Scientist: The target is a transcriptional regulator from Micrococcales, and the chain here may be only one domain of it. Target sequence: MAHPRHDLDPALMTPVRLSLLAALAEDQELDFATLRDLIEADDSVVSKGIAHLENLGYVKVTKGYAGARPRTWVTSTVKGRRALERHMNALRAIIGAVDTADYTHTHARRPD
The binder is a nanobody. Starting design, our first baseline: EVQLVESGGGLVQAGGSLRLSCVASGIDIEDSMIAWYRQPPGNERDWVATIFAEHIYYADSVKGRFTVSRDNAKNTLYLQMNSLEPEDTATYYCWDEWHDIWGQGTLVTVSS

In silico complex, binder last:
């Protein structure tokens, strides 16, 4: 059985990309400015993070409006939400592997 | 202060080409989300193209005819318009979505 760290998603190992996908996985559509304010990041960092996530198919970018104002909207995809869930499960499993590490099994290799 | 200044508009015959420029100050165009919009006479403003990070998106009506590029050293966004049609007649604007700043626009007239 491989160690659960191998199931971590490298794309989600950055705080910004993890935070962006997590915000969108709440089953909501957000514009870029709202995402920036929510995760407290710089404009360019958000733009590059969304571009990266879109390249992976984790988010979808669409053009729309907020009232009469044009806006660029972002939603998570099924692939993105599943990627986040797998990544979160890998993190939980890493912690669980430490908690359930068999000290007795390791020490049982010692003479009585 | 953030400013966008469009230029390069003019009168062109159908089938011709024209290159518009959008010069930015107060922001780095490389790090921004900038769009081209156009407003045909007597009509609402229509989305043409958007660039952020390495991603460029085009409206279906202009795909294959219009190309966005940028020159980061000159802090300038370009719109190369080829195979122009009379329905491309409009005032063209660049827009910084992060700061909600519009340029003054540049008029393009395509005659038959």
């Amino acid at each position: 059985m491989a160690h659960p760290r191998h199931d971590l998603d490298p794309a989600l190992m950055t705080p910004v990309r993890l935070s962006l996908l997590a915000a969108l996985a709440e089953d909501q559509e957000l514009d870029f400015a709202t995402l920036r304010d929510l995760i407290e990041a710089d404009d360019s960092v958000v733009s590059k993070g969304i571009a990266h996530l879109e390249n992976l198919g984790y988010v979808k970018v669409t053009k729309g409006y907020a009232g009469a104002r044009p806006r660029t909207w972002v939603t998570s995809t099924v692939k993105g939400r599943r990627a986040l869930e797998r990544h979160m499960n890998a993190l939980r499993a890493i912690i669980g592997a430490v908690d359930t590490a068999d000290y007795t099994h390791t020490h049982a290799r010692r003479p009585d | 202060e953030v400013q966008l200044v469009e230029s390069g508009g003019g009168l062109v015959q159908a089938g011709g080409s024209l290159r518009l420029s959008c010069v930015a100050s107060g922001i780095d165009i490389e790090d921004s989300m900038i769009a081209w919009y156009r407003q045909p006479p007597g009509n609402e403003r229509d989305w043409v193209a958007t660039i952020f990070a390495e991603h460029i998106y085009y409206a279906d009506s202009v795909k294959g005819r219009f190309t966005v590029s940028r020159d980061n050293a000159k802090n300038t966004l370009y719109l190369q318009m080829n195979s122009l049609e009379p329905e491309d007649t409009a005032t063209y604007y660049c827009w910084d979505e992060w700061h909600d700043i519009w340029g003054q626009g540049t008029l393009v007239t395509v005659s038959s």
What does the site look like?

Colleague: It combines helices and strands. The helices offer nonpolar Phe32, Ala33, Ile50 and Ala51 beside polar or charged Arg36, Asp43, Ser44, Ser47, Lys48 and Glu54. The strands add Val61, Thr62, Lys63 and the stretch from Arg69 to Thr72. In the starting model, the binder's Phe52 sits on the nonpolar patch, its Asp31 pairs with target Lys48, and its Glu97 meets target Arg71 and Thr72. Numbering simply runs along each chain, not by an antibody scheme. Everything here, structures and outcomes alike, is a model's prediction; no experiment has tested it.

Scientist: Take a mutant with methionine 33 to valine, alanine 53 to leucine and tryptophan 98 to alanine. Does it attach to the target better than before?

Colleague: Yes, it is predicted to attach better, so it becomes the baseline. Val33, in CDR1, keeps Met33's contacts with target Phe32 and Thr72. In CDR2, Ala53 lay on target Lys48, while Leu53 reaches Ile50 and Ala51, a plausible gain in nonpolar contact. In CDR3, Trp98 gives up its packing on Phe32, Arg36 and Asp43 and its hydrogen bond to Ser47; Ala98 makes only slight contact. The edits came together, so none can be credited alone.

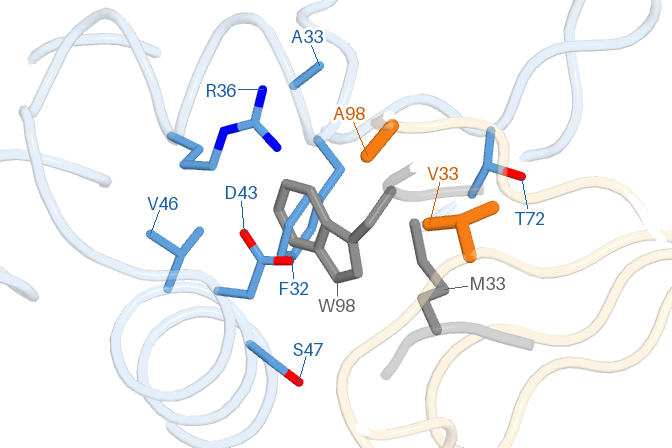
Tryptophan 98 to alanine and methionine 33 to valine, with old side chains in gray, new ones in orange, and target residues including Phe32, Arg36 and Thr72 in blue. Each close-up shows one of several predicted models, with close polar atoms joined by dashes; some don't hold up in repeat predictions, and the text doesn't count them.

Scientist: If the binder carried glutamate 97 to aspartate, would binding get stronger?

Colleague: No, it is predicted to weaken greatly, and the baseline stays. Glu97, in CDR3, forms a salt bridge with target Arg71 and a hydrogen bond to the backbone of Thr72. With aspartate, the model can't settle on a reliable placement. The charge is unchanged, so the shorter side chain probably matters.

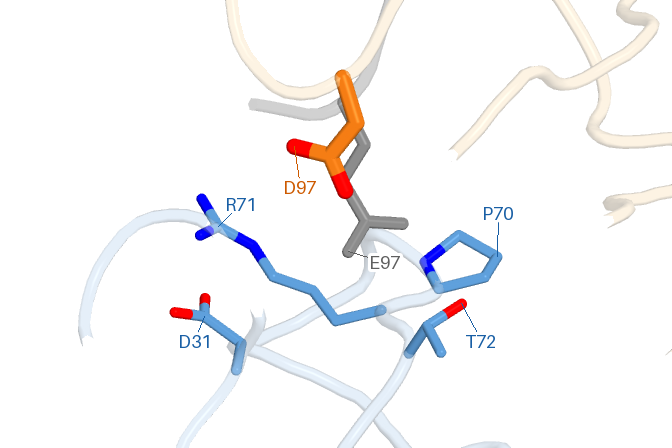
Glutamate 97 to aspartate, near target Arg71 and Thr72.

Scientist: Now phenylalanine 52 to isoleucine, leucine 53 to tryptophan and glutamate 97 to tyrosine. Gain, loss or neutral?

Colleague: Loss, and a large one by prediction; the baseline stands. Phe52 covers target Phe32, Ile50, Val61 and Thr72, Leu53 covers Ile50 and Ala51, and Glu97 pairs with Arg71. The mutant has no dependable pose. Tyrosine carries no negative charge for Arg71, which may contribute, but the three edits can't be separated.

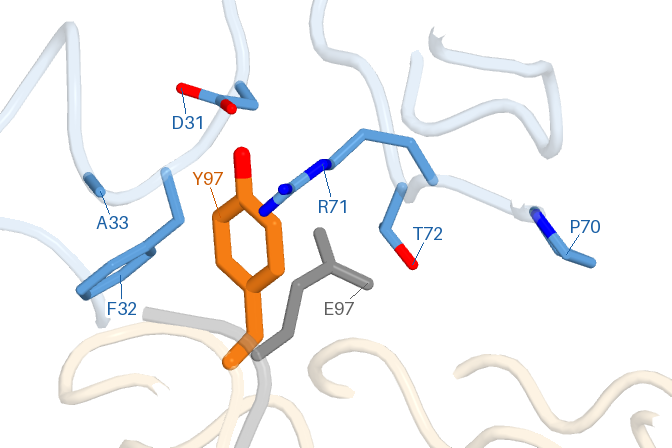
Glutamate 97 to tyrosine, laid onto the earlier design's pose, near target Arg71 and Thr72.

Scientist: Does the binder attach better after threonine 50 to arginine, leucine 53 to alanine and aspartate 100 to asparagine?

Colleague: No, it is expected to attach far less well, so the baseline is unchanged. Thr50 hardly meets the target, but Leu53 rests on Ile50 and Ala51, and Asp100 forms a salt bridge with target Arg69. Asparagine is neutral and can't keep that salt bridge, and alanine is smaller than leucine. Either could hurt; the prediction gives no trustworthy arrangement to decide between them.

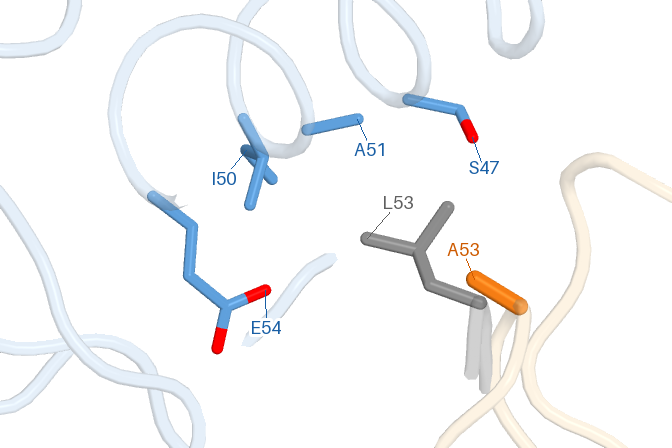
Leucine 53 to alanine, laid onto the earlier design's pose, near target Ile50 and Ala51.

Scientist: Would glutamate 30 to phenylalanine, leucine 53 to asparagine and histidine 99 to tyrosine make binding stronger?

Colleague: No, much weaker, according to the model, and the baseline holds. Glu30 makes only a glancing contact with target Ser47. Leu53 sits on Ile50 and Ala51, where asparagine's polar side chain is probably a poor match. His99 hydrogen-bonds to target Arg36. The mutant's pose is too uncertain to say which edit does the damage.

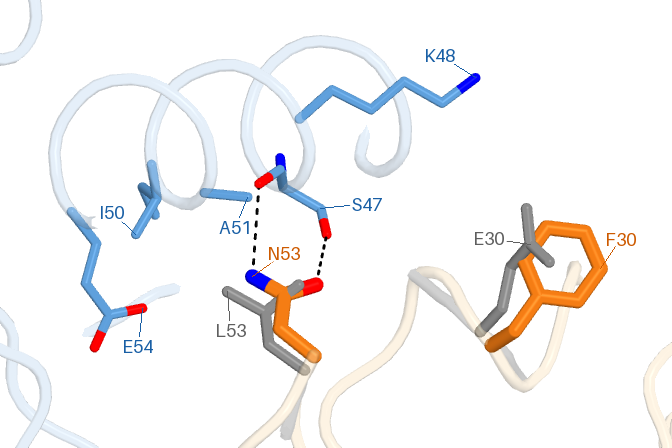
Leucine 53 to asparagine and glutamate 30 to phenylalanine, near target Ser47, Ile50 and Ala51.

Scientist: How would you label aspartate 31 to asparagine, valine 33 to lysine and phenylalanine 52 to threonine?

Colleague: Loss, again predicted to be large; the baseline remains. Asp31 hydrogen-bonds to target Ser44 and Ser47 and forms a salt bridge with Lys48. Val33 touches Phe32 and Thr72, and Phe52 fills the nonpolar patch. The edits remove a negative charge, put a positive one beside Phe32, and shrink an aromatic ring to a small polar group. Any of these could contribute to losing the pose.

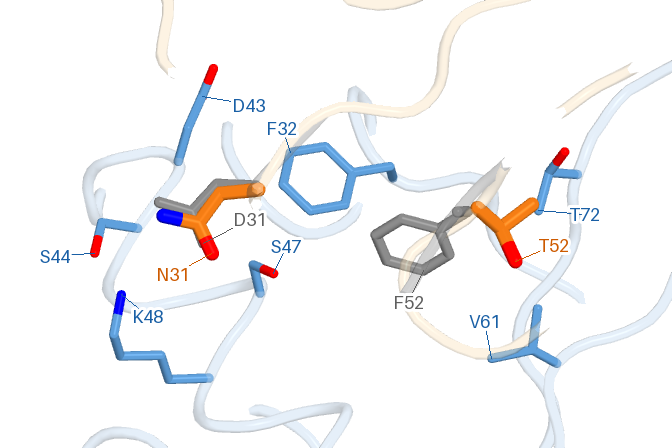
Aspartate 31 to asparagine and phenylalanine 52 to threonine, laid onto the earlier design's pose, near target Phe32, Ser47 and Lys48.

Scientist: Aspartate 31 to glutamate keeps the charge. With histidine 55 to tyrosine and histidine 99 to asparagine, does the mutant attach better?

Colleague: No, far less well by prediction, and the baseline stays. Yet the modelled contacts largely survive. Glu31 still pairs with target Lys48, Tyr55 keeps His55's contacts with Glu54 and Val61, and Asn99 hydrogen-bonds to Arg36 and Asp43. Binder Trp95 loses its packing on Arg69, but these contacts don't really explain so large a drop.

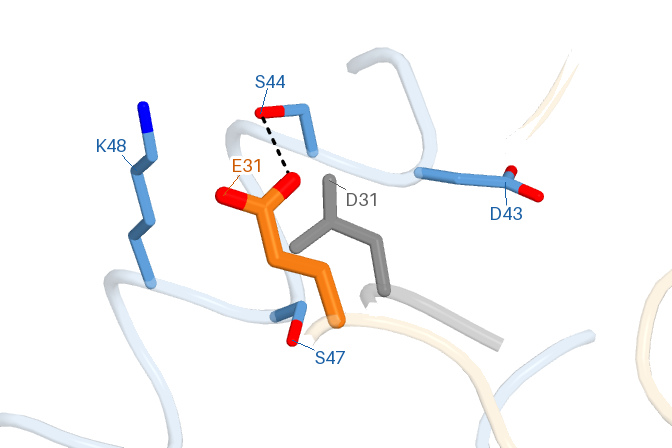
Aspartate 31 to glutamate, near target Ser44, Ser47 and Lys48.

Scientist: If it carried aspartate 31 to asparagine and alanine 98 to arginine, would binding get stronger?

Colleague: No, it is predicted to weaken sharply; the baseline is kept. Asparagine can't maintain Asp31's salt bridge with target Lys48. Ala98 lies lightly against Phe32, Ala33 and Arg36, so arginine brings bulk and a positive charge near another arginine. Both are plausible problems, but with no stable pose, neither can be singled out.

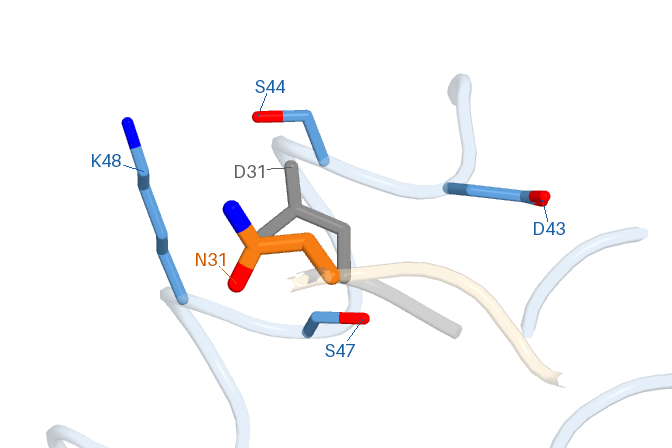
Aspartate 31 to asparagine, near target Ser44, Ser47 and Lys48.

Scientist: And glutamate 97 to arginine on its own: gain, loss or neutral?

Colleague: Loss, a large one in the predictions, so the baseline doesn't move. This edit stands alone, so the effect belongs to position 97. Glu97's salt bridge with target Arg71 would give way to two positive charges facing each other, which likely explains why the model no longer places the binder reliably.

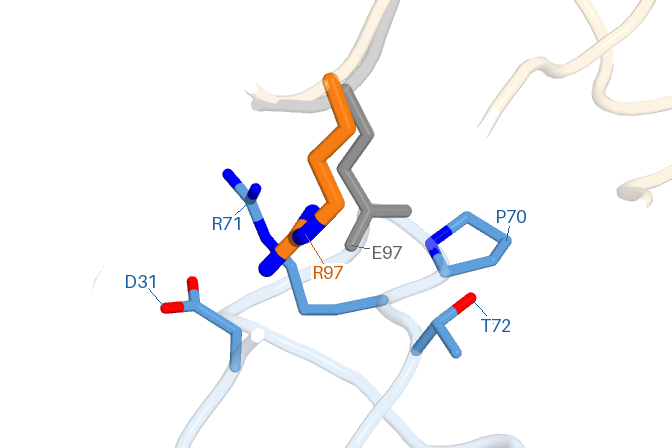
Glutamate 97 to arginine, laid onto the earlier design's pose, near target Arg71 and Thr72.

Scientist: Does adding aspartate 31 to glutamate to that same glutamate 97 to arginine edit give better attachment?

Colleague: No, the computed result is still far worse than the baseline, which stays. Glu31 could in principle still pair with target Lys48, but Arg97 again places positive charge by Arg71. That edit is harmful alone, so it probably accounts for much of this loss; the contribution of Glu31 remains unclear.

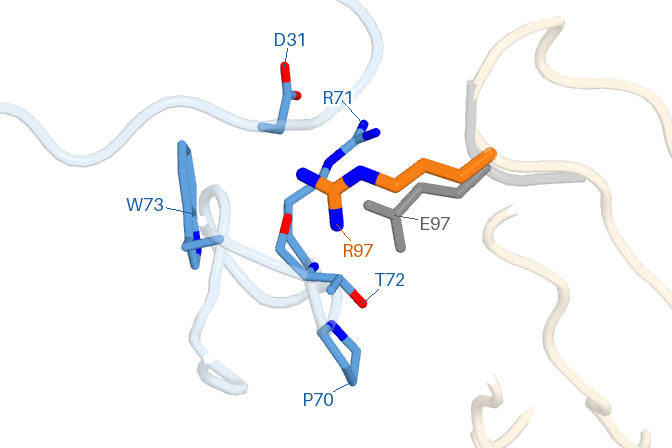
Glutamate 97 to arginine in the mutant that also changes position 31, laid onto the earlier design's pose, near target Arg71 and Thr72.

Scientist: Would aspartate 31 to leucine, tyrosine 57 to isoleucine and alanine 98 to aspartate strengthen binding?

Colleague: No, the model expects much weaker binding, and the baseline stands. Leucine can't replace Asp31's salt bridge with target Lys48. Tyr57, in CDR2, packs on Thr62 and Lys63 and hydrogen-bonds to the backbone of Val61; isoleucine can't make that side-chain hydrogen bond. Ala98 has only light contacts to lose. The pose is unreliable, and the blame can't be divided.

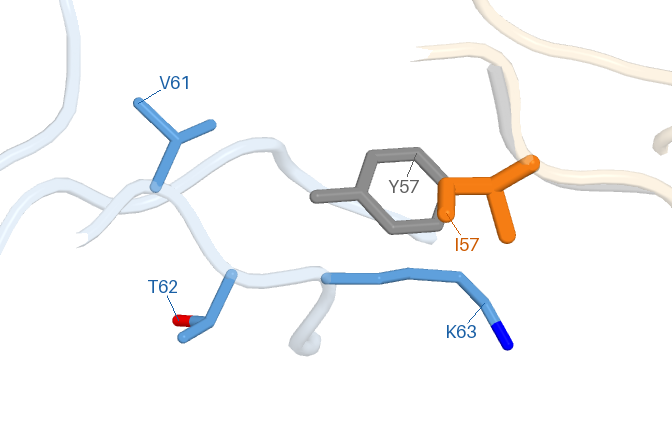
Tyrosine 57 to isoleucine, laid onto the earlier design's pose, near target Val61, Thr62 and Lys63.

Scientist: Phenylalanine 52 to leucine, alone. Which label?

Colleague: Loss, predicted to be large; the baseline stays. Phe52 packs on target Phe32, Ile50, Val61 and Thr72. Leucine is also nonpolar, so greasiness alone doesn't seem to be enough. The aromatic ring's size and shape probably matter, as the model finds no convincing placement without it.

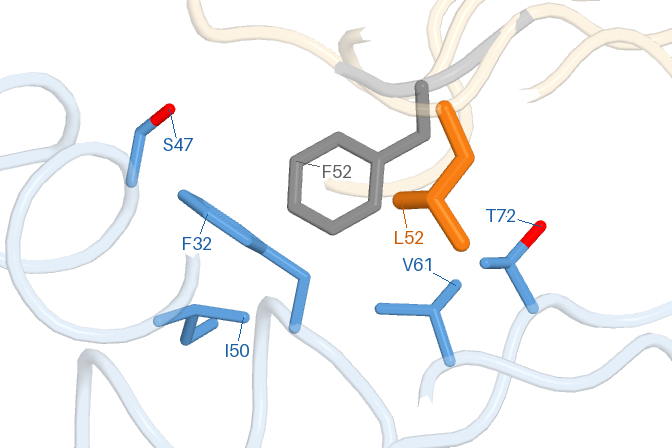
Phenylalanine 52 to leucine, laid onto the earlier design's pose, near target Phe32, Ile50, Val61 and Thr72.

Scientist: Does the binder attach better with serine 32 to alanine and histidine 99 to arginine?

Colleague: Yes, better by prediction, and this mutant is the new baseline. Position 32 has no steady target contact before or after. His99 hydrogen-bonds to target Arg36, whereas Arg99 forms a salt bridge with Asp43. That opposite-charge pairing may outweigh the cost of sitting near Arg36, though the two edits weren't separated.

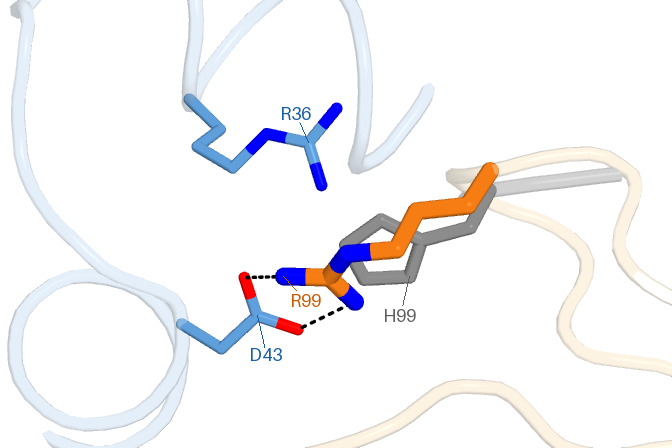
Histidine 99 to arginine, near target Arg36 and Asp43.

Scientist: On that baseline, would aspartate 31 to arginine, histidine 55 to lysine and tyrosine 57 to aspartate give stronger binding?

Colleague: No, far weaker in the predictions, so the baseline is retained. Arg31 now sits near target Lys48, replacing a salt bridge with like charges, a likely penalty. Lys55 loses His55's contacts with Glu54 but hydrogen-bonds to the backbone of Val61. Asp57 keeps only the packing on Lys63. Glu97 gains contact with Thr72, so not every change is unfavorable, and the shares are unknown.

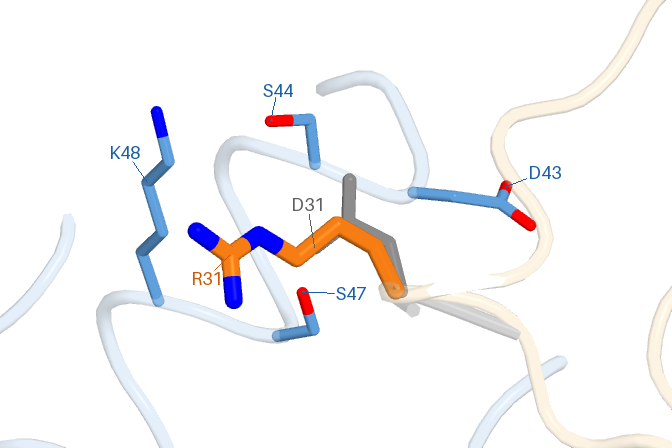
Aspartate 31 to arginine, near target Asp43, Ser44, Ser47 and Lys48.

Scientist: Label phenylalanine 52 to leucine with tyrosine 57 to arginine and alanine 98 to proline.

Colleague: Loss, and a large one as modelled; the baseline is unchanged. Leucine 52 is harmful alone, so it probably matters here too. Arg57 would bring positive charge towards target Lys63, and Pro98 replaces an alanine resting on Ala33. Without a dependable pose, their separate effects stay open.

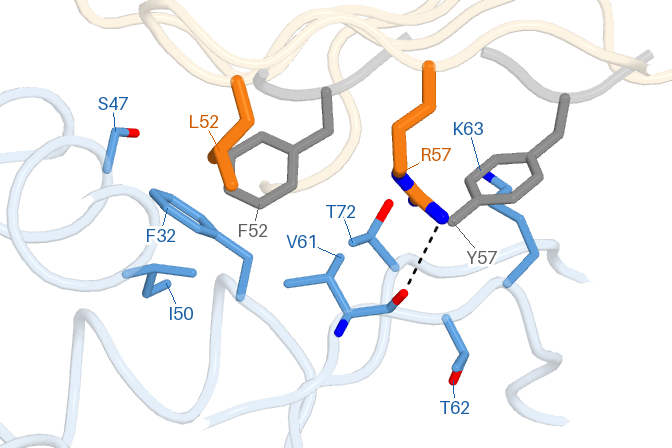
Phenylalanine 52 to leucine and tyrosine 57 to arginine, near target Phe32, Val61, Lys63 and Thr72.

Scientist: What if tyrosine 57 to tryptophan is the only edit? Does attachment improve?

Colleague: Yes, it is predicted to improve, and this mutant becomes the baseline. Tyr57 packs on target Lys63 and hydrogen-bonds to the backbone of Val61. Trp57 gives up that hydrogen bond but packs on Val61, Thr62, Lys63 and Thr72. The larger aromatic surface is the likely reason. Glu97 also gains a hydrogen bond to Thr72.

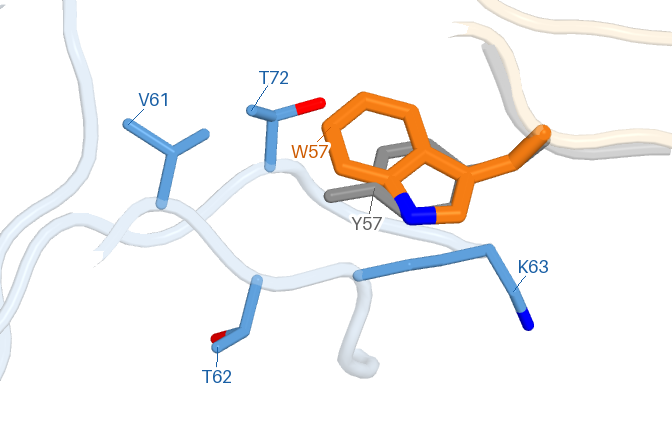
Tyrosine 57 to tryptophan, near target Val61, Thr62, Lys63 and Thr72.

Scientist: So which design is best overall?

Colleague: That last mutant, predicted to bind far better than the starting design. It carries valine 33, leucine 53, alanine 98, alanine 32, arginine 99 and tryptophan 57. Final design: EVQLVESGGGLVQAGGSLRLSCVASGIDIEDAVIAWYRQPPGNERDWVATIFLEHIWYADSVKGRFTVSRDNAKNTLYLQMNSLEPEDTATYYCWDEARDIWGQGTLVTVSS

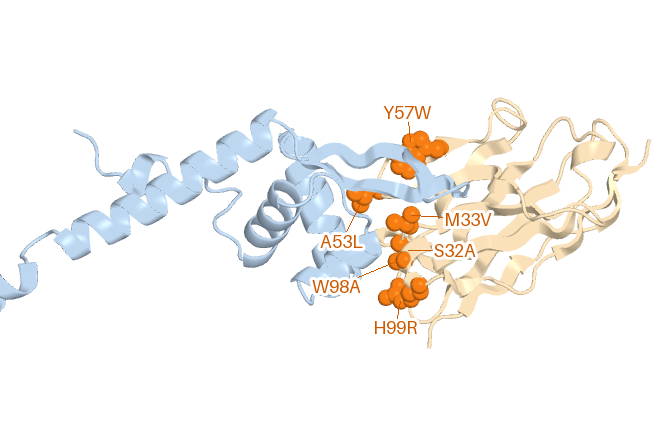
The whole final complex, with the target in pale blue, the binder in pale orange, and side chains that differ from the start as orange spheres.

Scientist: What does this target want from a binder, then?

Colleague: The predictions favor three things. First, aromatic bulk in CDR2: phenylalanine at 52, over target Phe32, Ile50, Val61 and Thr72, and tryptophan at 57, along Val61 to Lys63 and Thr72. Leucine fails at 52 even alone.

Second, well-placed charge. Glutamate at 97 suits target Arg71 and Thr72; shortening it to aspartate or reversing it to arginine is costly alone. Aspartate at 31 suits Ser44, Ser47 and Lys48, and every mutant that changes it does worse, though always alongside other edits. Arginine at 99 can pair with Asp43, with similar doubt because it arrived with alanine 32.

Third, a modest fit elsewhere: leucine at 53 against Ile50 and Ala51, valine at 33 by Phe32, and small alanine at 98. These arrived together, so their individual worth is less certain. What to avoid is positive charge facing Arg71 and, more tentatively, Lys48, or trimming the ring at 52. And keeping contacts is no guarantee: the mutant with glutamate 31, tyrosine 55 and asparagine 99 kept most of them and was still predicted to be far worse.